The target is a CCR4-Not complex component Not N-terminal domain-containing protein from Bilateria.

Target sequence: MAASRKLQGEIDRCLKKVTEGVETFEDIWKKVHNATNSNQKEKYEADLKKEIKKLQRLRDQIKSWIASGEIKDKSTLLDNRKLIETVSDNNSLFITLAF

Starting nanobody, numbered sequentially along the chain: AVQLQASGGGFVQPGGSLRLSCAASGFTTDLQLMGWFRQAPGKEREFVSYIDLERDDTYYEDSVKGRFTISRDNSKNTVYLQMNSLRAEDTATYYCAATMDPLLGADAEKYNYWGQGTQVTVSS

Structure prediction before any mutation:
């Protein structure tokens, strides 16, 4: 049974935001690594934290959809959840190494 | 904290137009969605429209599609609802709302910040 058109639309919007959010995260992460002074680095680190919080909200919604009974094919949701978790783990390692 | 101020309500005849405004102030840079909800006396609050502030994508409840247009002014952190072809059933208190959650903008429970509302009355 297909999810309602409304629910599938919500999922599609979420997955698009995951893709775009990961790209934005990676761009900011490069700026943190290339920063030449502490003010610039602090600015980019704040931007990075904000992006991670947004990605975590997307991951939480994906976890809710995976747990529901409404979605037959969960493979794309699981892939995107794993992608966010990987980005979140790399960010945590980066912060630890930087300090 | 985010503060929302809704304005632009009033009395109009059927077929008329009104434009609502919602100005956001405070820590607005993290807002993800802004939207309009309405509540008529004795009825539950219902979704009207929302805009995705990062993408400028717009969404509408079916009964207002083609008559209402949501838009925004990035320089002033203000969202508008242009209401055309108004009907008696559009009579309600209109509330603007905002959230830092990027998803499910038609769900009122996702919104953390609410304005006081502005009255729209459509009557002959």
């Amino acid at each position: 049974m297909a999810a309602s058109r409304k629910l599938q639309g919500e999922i599609d919007r979420c997955l698009k935001k995951v893709t775009e959010g990961v790209e934005t995260f990676e761009d900011i992460w490069k700026k943190v690594h290339n920063a030449t002074n502490s003010n610039q680095k602090e600015k980019y680190e704040a931007d990075l934290k904000k992006e991670i919080k947004k990605l975590q909200r997307l991951r939480d919604q994906i976890k809710s959809w995976i747990a529901s009974g409404e979605i037959k094919d969960k493979s794309t949701l699981l892939d995107n959840r794993k992608l966010i978790e990987t980005v979140s783990d790399n960010n945590s390692l980066f912060i630890t190494l930087a300090f | 904290a985010v503060q929302l101020q809704a304005s632009g309500g009033g009395f109009v005849q059927p077929g008329g137009s009104l434009r609502l405004s919602c100005a956001a102030s405070g820590f607005t840079t993290d807002l993800q969605l802004m939207g309009w909800f309405r509540q008529a006396p004795g009825k539950e609050r219902e979704f009207v429209s929302y805009i995705d502030l990062e993408r400028d994508d717009t969404y509408y409840e079916d009964s207002v599609k083609g008559r209402f247009t949501i838009s925004r002014d990035n320089s002033k952190n203000t969202v508008y609802l242009q209401m055309n072809s108004l009907r008696a059933e559009d009579t309600a208190t209109y509330y603007c709302a905002a959230t830092m959650d990027p998803l499910l903008g038609a769900d009122a429970e996702k919104y953390n910040y609410w304005g006081q509302g502005t009255q729209v009355t459509v009557s002959s």

Every structure and binding outcome here was predicted by computation, and nothing was measured.

## Asp101→Trp, Leu103→Glu, Leu104→Asn

These swaps fell in the binder's CDR3, where Asp101 grazed target Arg57, Leu103 nestled against target Cys14, Leu58 and Gln61, and Leu104 met target Glu10. Predicted association was strongly disfavored relative to the starting design, which remained the parent. No reliable pose emerged. A charge in Leu103's partly greasy seat may have been costly, but that swap was never tested alone.

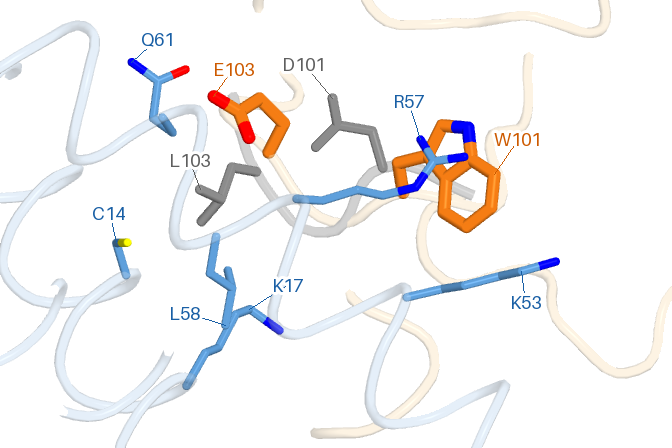
Leu103→Glu and Asp101→Trp on the parent's pose near target Cys14, Arg57, Leu58 and Gln61, with old side chains gray, new ones orange and target residues blue. Dashes in these pictures mark polar contacts in a single prediction; the discussion ignores those that don't recur across predictions.

## Lys110→Tyr

Binder Lys110, in CDR3, only brushed target Gln61. Tyrosine there was predicted to worsen binding sharply. The complex became uncertain, a loss that so faint a contact did not explain.

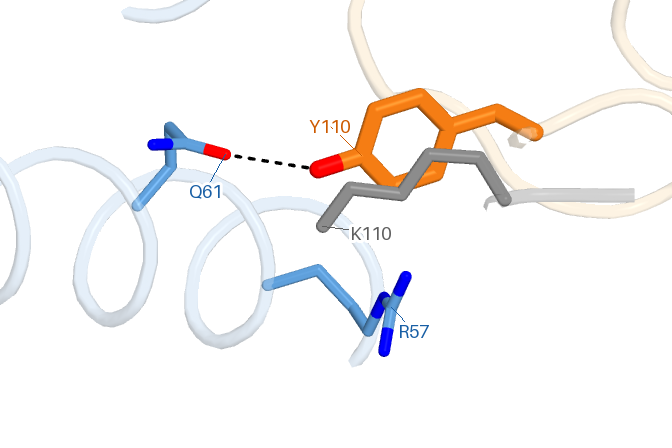
Lys110→Tyr beside target Arg57 and Gln61.

## Thr29→Arg, Glu54→Trp, Asp101→Trp

In the binder, CDR1's Thr29 skimmed target Lys50, CDR2's Glu54 formed a salt bridge with target Lys54, and Asp101 grazed target Arg57. This variant greatly underperformed the parent in the prediction and had no dependable pose. Removing two acids and adding a base probably suited this positive surface poorly.

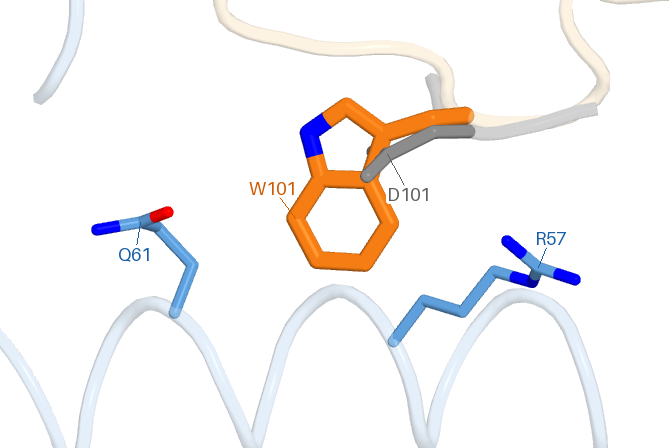
Asp101→Trp on the parent's pose, near target Arg57 and Gln61.

## Thr29→Tyr

Here only binder Thr29 changed, with its light touch on target Lys50. Predicted association was favored, and this variant became the parent. Tyr29 hydrogen-bonded to target Asp47 and lay against Lys50, with a backbone hydrogen bond there too. These gains apparently outweighed losing binder Asp30's salt bridge to the same lysine.

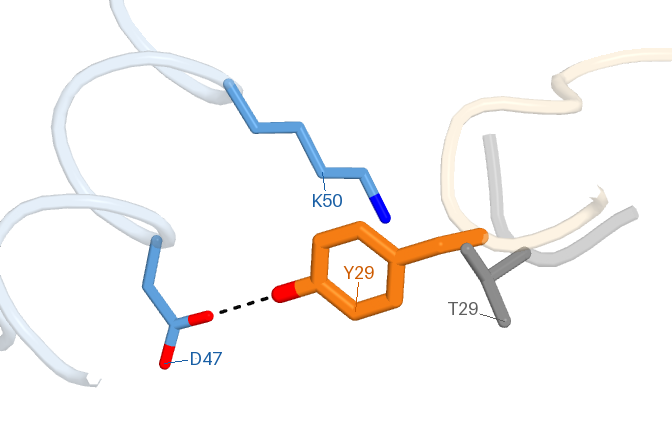
Thr29→Tyr beside target Asp47 and Lys50.

## Tyr59→Val, Pro102→Thr

Binder Tyr59, in CDR2, leaned on target Arg13, while CDR3's Pro102 sat among target Lys17, Lys54, Arg57 and Leu58. Together the swaps made modelled binding much worse, leaving no trustworthy pose. Proline's rigid ring may have shaped the loop, though either swap could have been responsible.

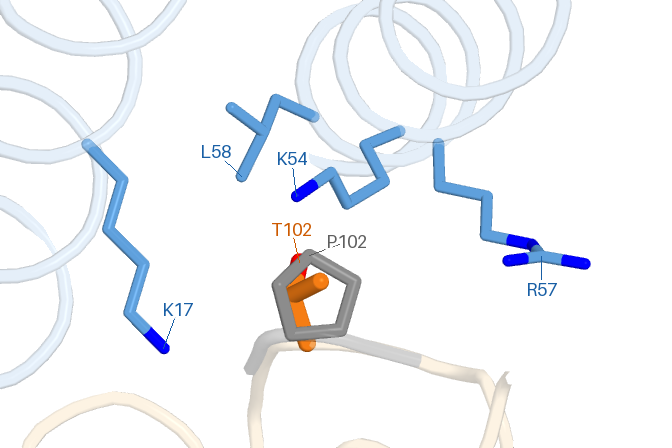
Pro102→Thr among target Lys17, Lys54, Arg57 and Leu58.

## Tyr29→Lys, Asp52→Gly, Asp101→Ile

Binder Tyr29 held target Asp47 and Lys50, CDR2's Asp52 paired with target Lys17, and Asp101 lightly met target Arg57. The variant was predicted to fall far behind the parent and could not be placed reliably. A shift toward positive charge was again a plausible cause.

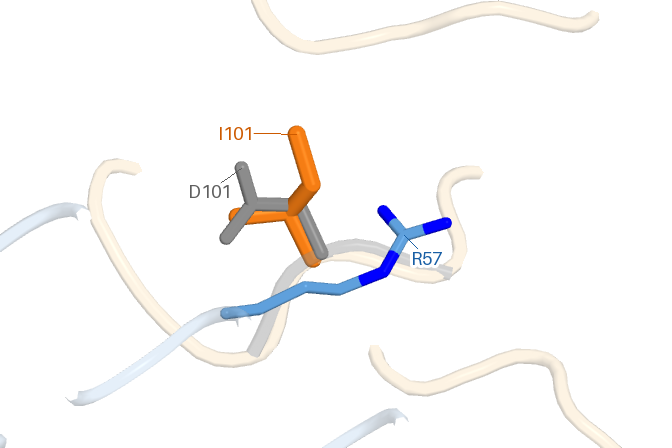
Asp101→Ile on the parent's pose, near target Arg57.

## Tyr29→His, Asp52→Thr, Glu54→Asp

Binder Tyr29 engaged target Asp47 and Lys50, while binder Asp52 and Glu54 bridged to target Lys17 and Lys54, respectively. With all three replaced, computed association was heavily disfavored and the pose was unresolved. Only Asp52→Thr removed a charge, making it a reasonable suspect.

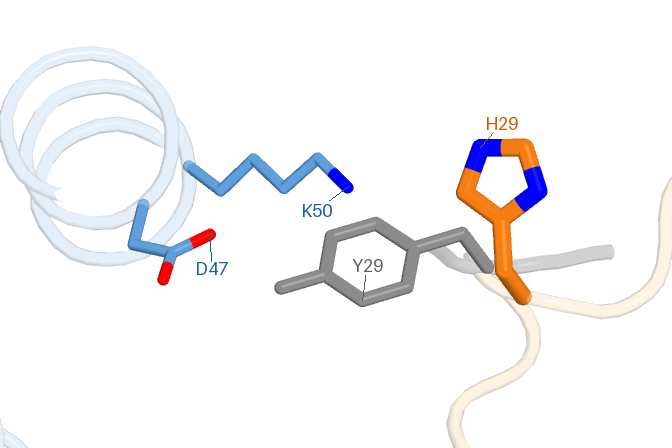
Tyr29→His beside target Asp47 and Lys50.

## Asp52→Trp

This lone swap replaced the binder's salt-bridge partner for target Lys17. It was predicted to weaken binding severely, and no convincing complex formed. Lost charge, added bulk or both could have accounted for that.

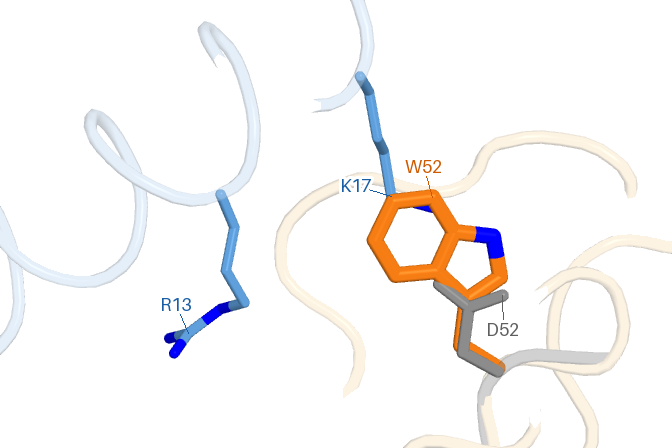
Asp52→Trp on the parent's pose, near target Arg13 and Lys17.

## Tyr29→His, Leu104→Phe

Binder Tyr29 contacted target Asp47 and Lys50, and Leu104 rested on target Glu10. The binder bearing both swaps outperformed the parent in the prediction and replaced it.

His29 kept tyrosine's contacts and added target Ala46. Phe104 spread across target Glu10, Gln61 and Trp65, with a backbone hydrogen bond to Glu10. Target Arg13 gained a salt bridge from binder Asp52 and a hydrogen bond from Tyr59, while binder Met100 made a backbone hydrogen bond to target Arg57. Phenylalanine's broader reach plausibly helped, but neither swap was isolated.

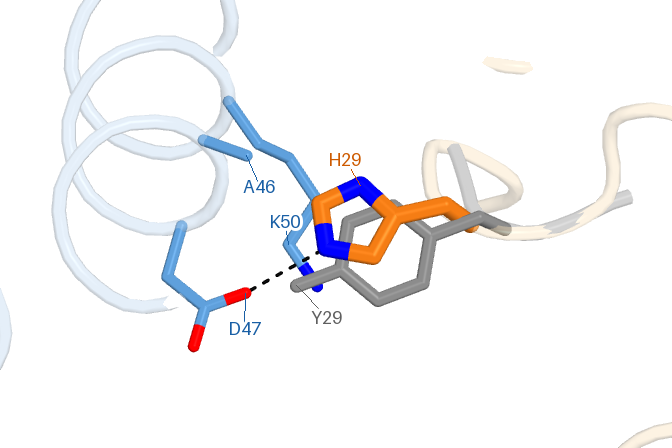
Tyr29→His beside target Ala46, Asp47 and Lys50.

## Glu54→Asp

In this parent, binder Glu54 bridged target Lys17 and Lys54, close to the like-charged target Glu51. With aspartate, predicted association was on par with the parent, which was retained. Both bridges survived, suggesting that either acid could reach.

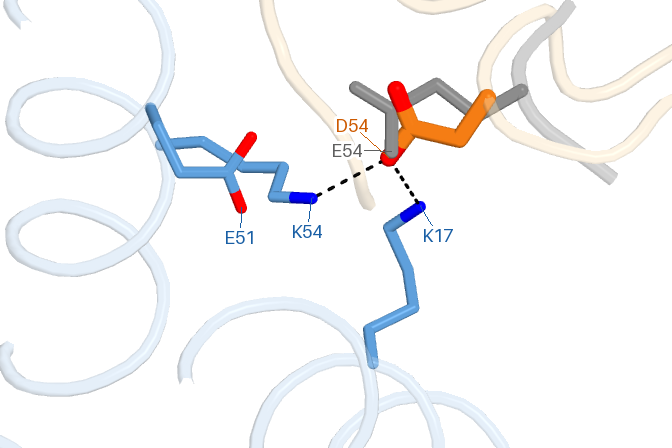
Glu54→Asp near target Lys17, Glu51 and Lys54.

## Tyr59→Gln

Binder Tyr59 lay along target Arg13 and hydrogen-bonded to it. Glutamine left modelled binding about the same and was not kept. It scarcely reached Arg13, and binder Met100 and Pro102 lost backbone hydrogen bonds. A new salt bridge from binder Glu54 to target Lys50 may have compensated.

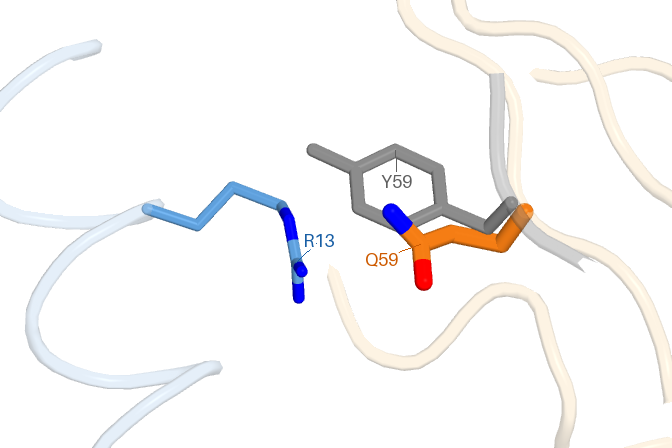
Tyr59→Gln beside target Arg13.

## His29→Glu, Asp52→Leu

Binder His29 touched target Ala46, Asp47 and Lys50, while Asp52 bridged target Arg13 and Lys17. The variant was predicted to underperform the parent badly, with no credible pose. Leucine could not form those bridges, and glutamate may have repelled target Asp47.

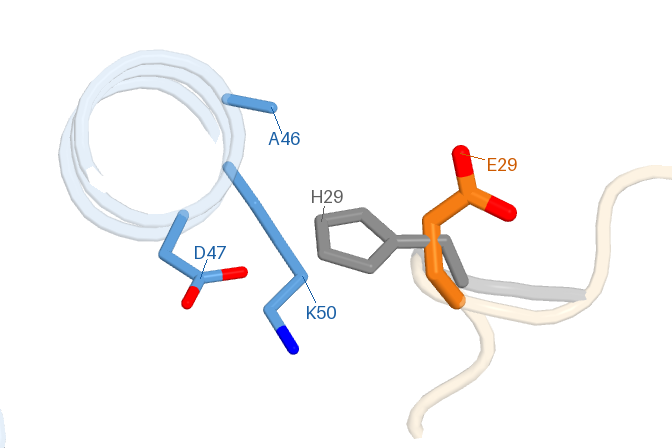
His29→Glu on the parent's pose, near target Ala46, Asp47 and Lys50.

## Asp52→Tyr, Met100→Tyr

Binder Asp52 paired with target Arg13 and Lys17, and CDR3's Met100 had its backbone bond to target Arg57. With two tyrosines, predicted association was strongly disfavored and the placement was uncertain. This fitted a need for Asp52, although Met100→Tyr could have contributed.

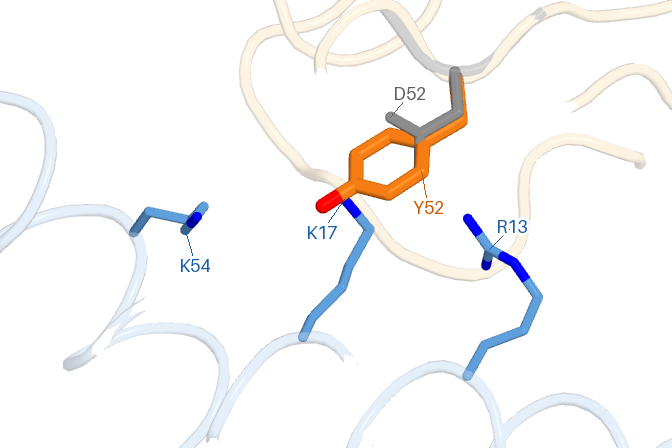
Asp52→Tyr on the parent's pose, near target Arg13, Lys17 and Lys54.

## His29→Asp

An acid replaced the binder histidine that met target Ala46, Asp47 and Lys50. Computed binding worsened greatly. Asp29 made no lasting contact, binder Asp30 came away from target Lys50, and binder Gln32 and Pro102 left target Lys54. Repulsion from target Asp47 and loss of the ring likely loosened this region.

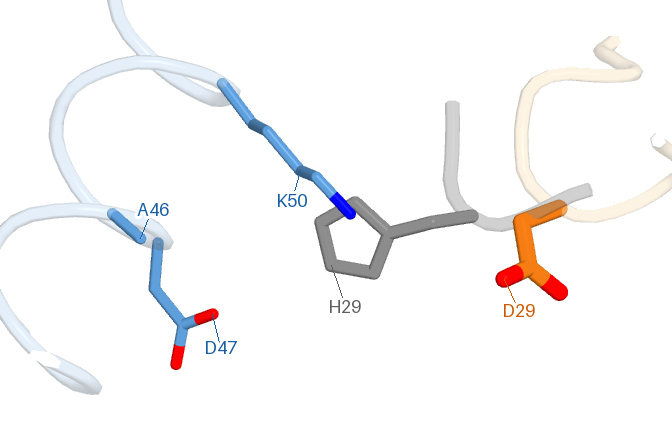
His29→Asp near target Ala46, Asp47 and Lys50.

## His29→Ser, Arg55→Asp

Binder His29 held the same patch, while CDR2's Arg55 bridged target Glu20 but pressed against the positive target Lys16. The variant underperformed the parent in the prediction. Ser29 kept only the backbone bond to target Lys50, and binder Asp30 and Pro102 lost packing. Binder Asp55 and Asp57 both paired with target Lys16, though Asp55 sat near the negative Glu20. Those bridges apparently could not offset the losses.

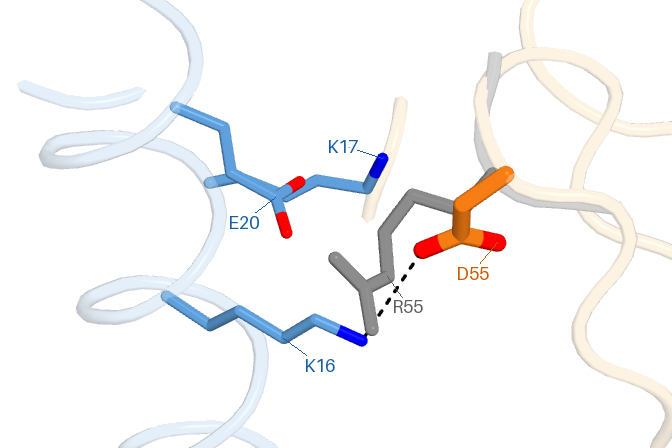
Arg55→Asp near target Lys16, Lys17 and Glu20.

## Glu54→Asp, Arg55→Asp, Met100→Asp

Binder Glu54 bridged target Lys17 and Lys54, Arg55 met target Lys16 and Glu20, and Met100 bonded to target Arg57. With three aspartates, predicted association was favored over the parent, and all were kept.

Asp54 bridged target Lys50 and Lys54, Asp100 paired with target Lys53, and binder Asp57 reached target Lys16. Binder Leu31 gained a backbone bond to target Lys50, and Asp101 settled against target Arg57, although binder Asp30 and Pro102 lost some packing. Better charge matching probably outweighed having Asp54 near target Glu51 and Asp55 near target Glu20. No single swap could be credited.

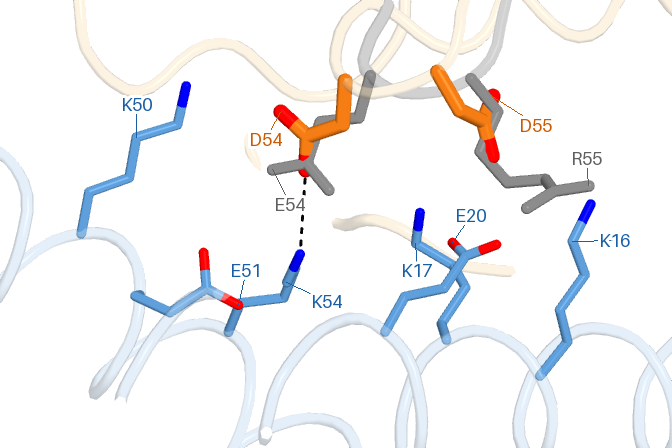
Glu54→Asp and Arg55→Asp near target Lys16, Glu20, Lys50, Glu51 and Lys54.

## What the predictions favored

That last variant was the best overall, predicted to bind far better than the start. It carried Thr29→His, Glu54→Asp, Arg55→Asp, Met100→Asp and Leu104→Phe.

Final sequence: AVQLQASGGGFVQPGGSLRLSCAASGFTHDLQLMGWFRQAPGKEREFVSYIDLDDDDTYYEDSVKGRFTISRDNSKNTVYLQMNSLRAEDTATYYCAATDDPLFGADAEKYNYWGQGTQVTVSS

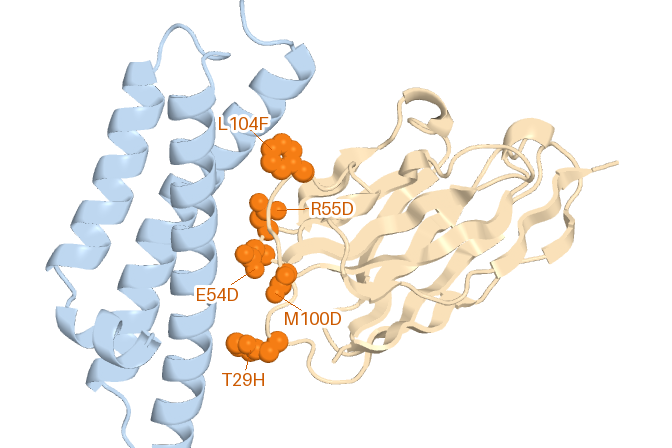
The final complex, with the target pale blue, the binder pale orange and side chains that differ from the start as orange spheres.

The predictions favored an acidic binder against these lysine- and arginine-rich helices. Binder Asp52, facing target Arg13 and Lys17, stood out, since every variant replacing it fared far worse. Position 54 accepted either acid, and aspartates at 57, 100 and 101 supplied further salt bridges. Close packing came from binder Pro102, Leu103 and Phe104, while position 59 tolerated glutamine.

Acid was not welcome everywhere: binder position 29, beside target Asp47, did best with a hydrogen-bonding ring such as histidine or tyrosine. The predictions argued against an acid there, tyrosine at 110 and, with less certainty because the swaps came in groups, bulky hydrophobic residues at 101 or polar replacements across 102 to 104.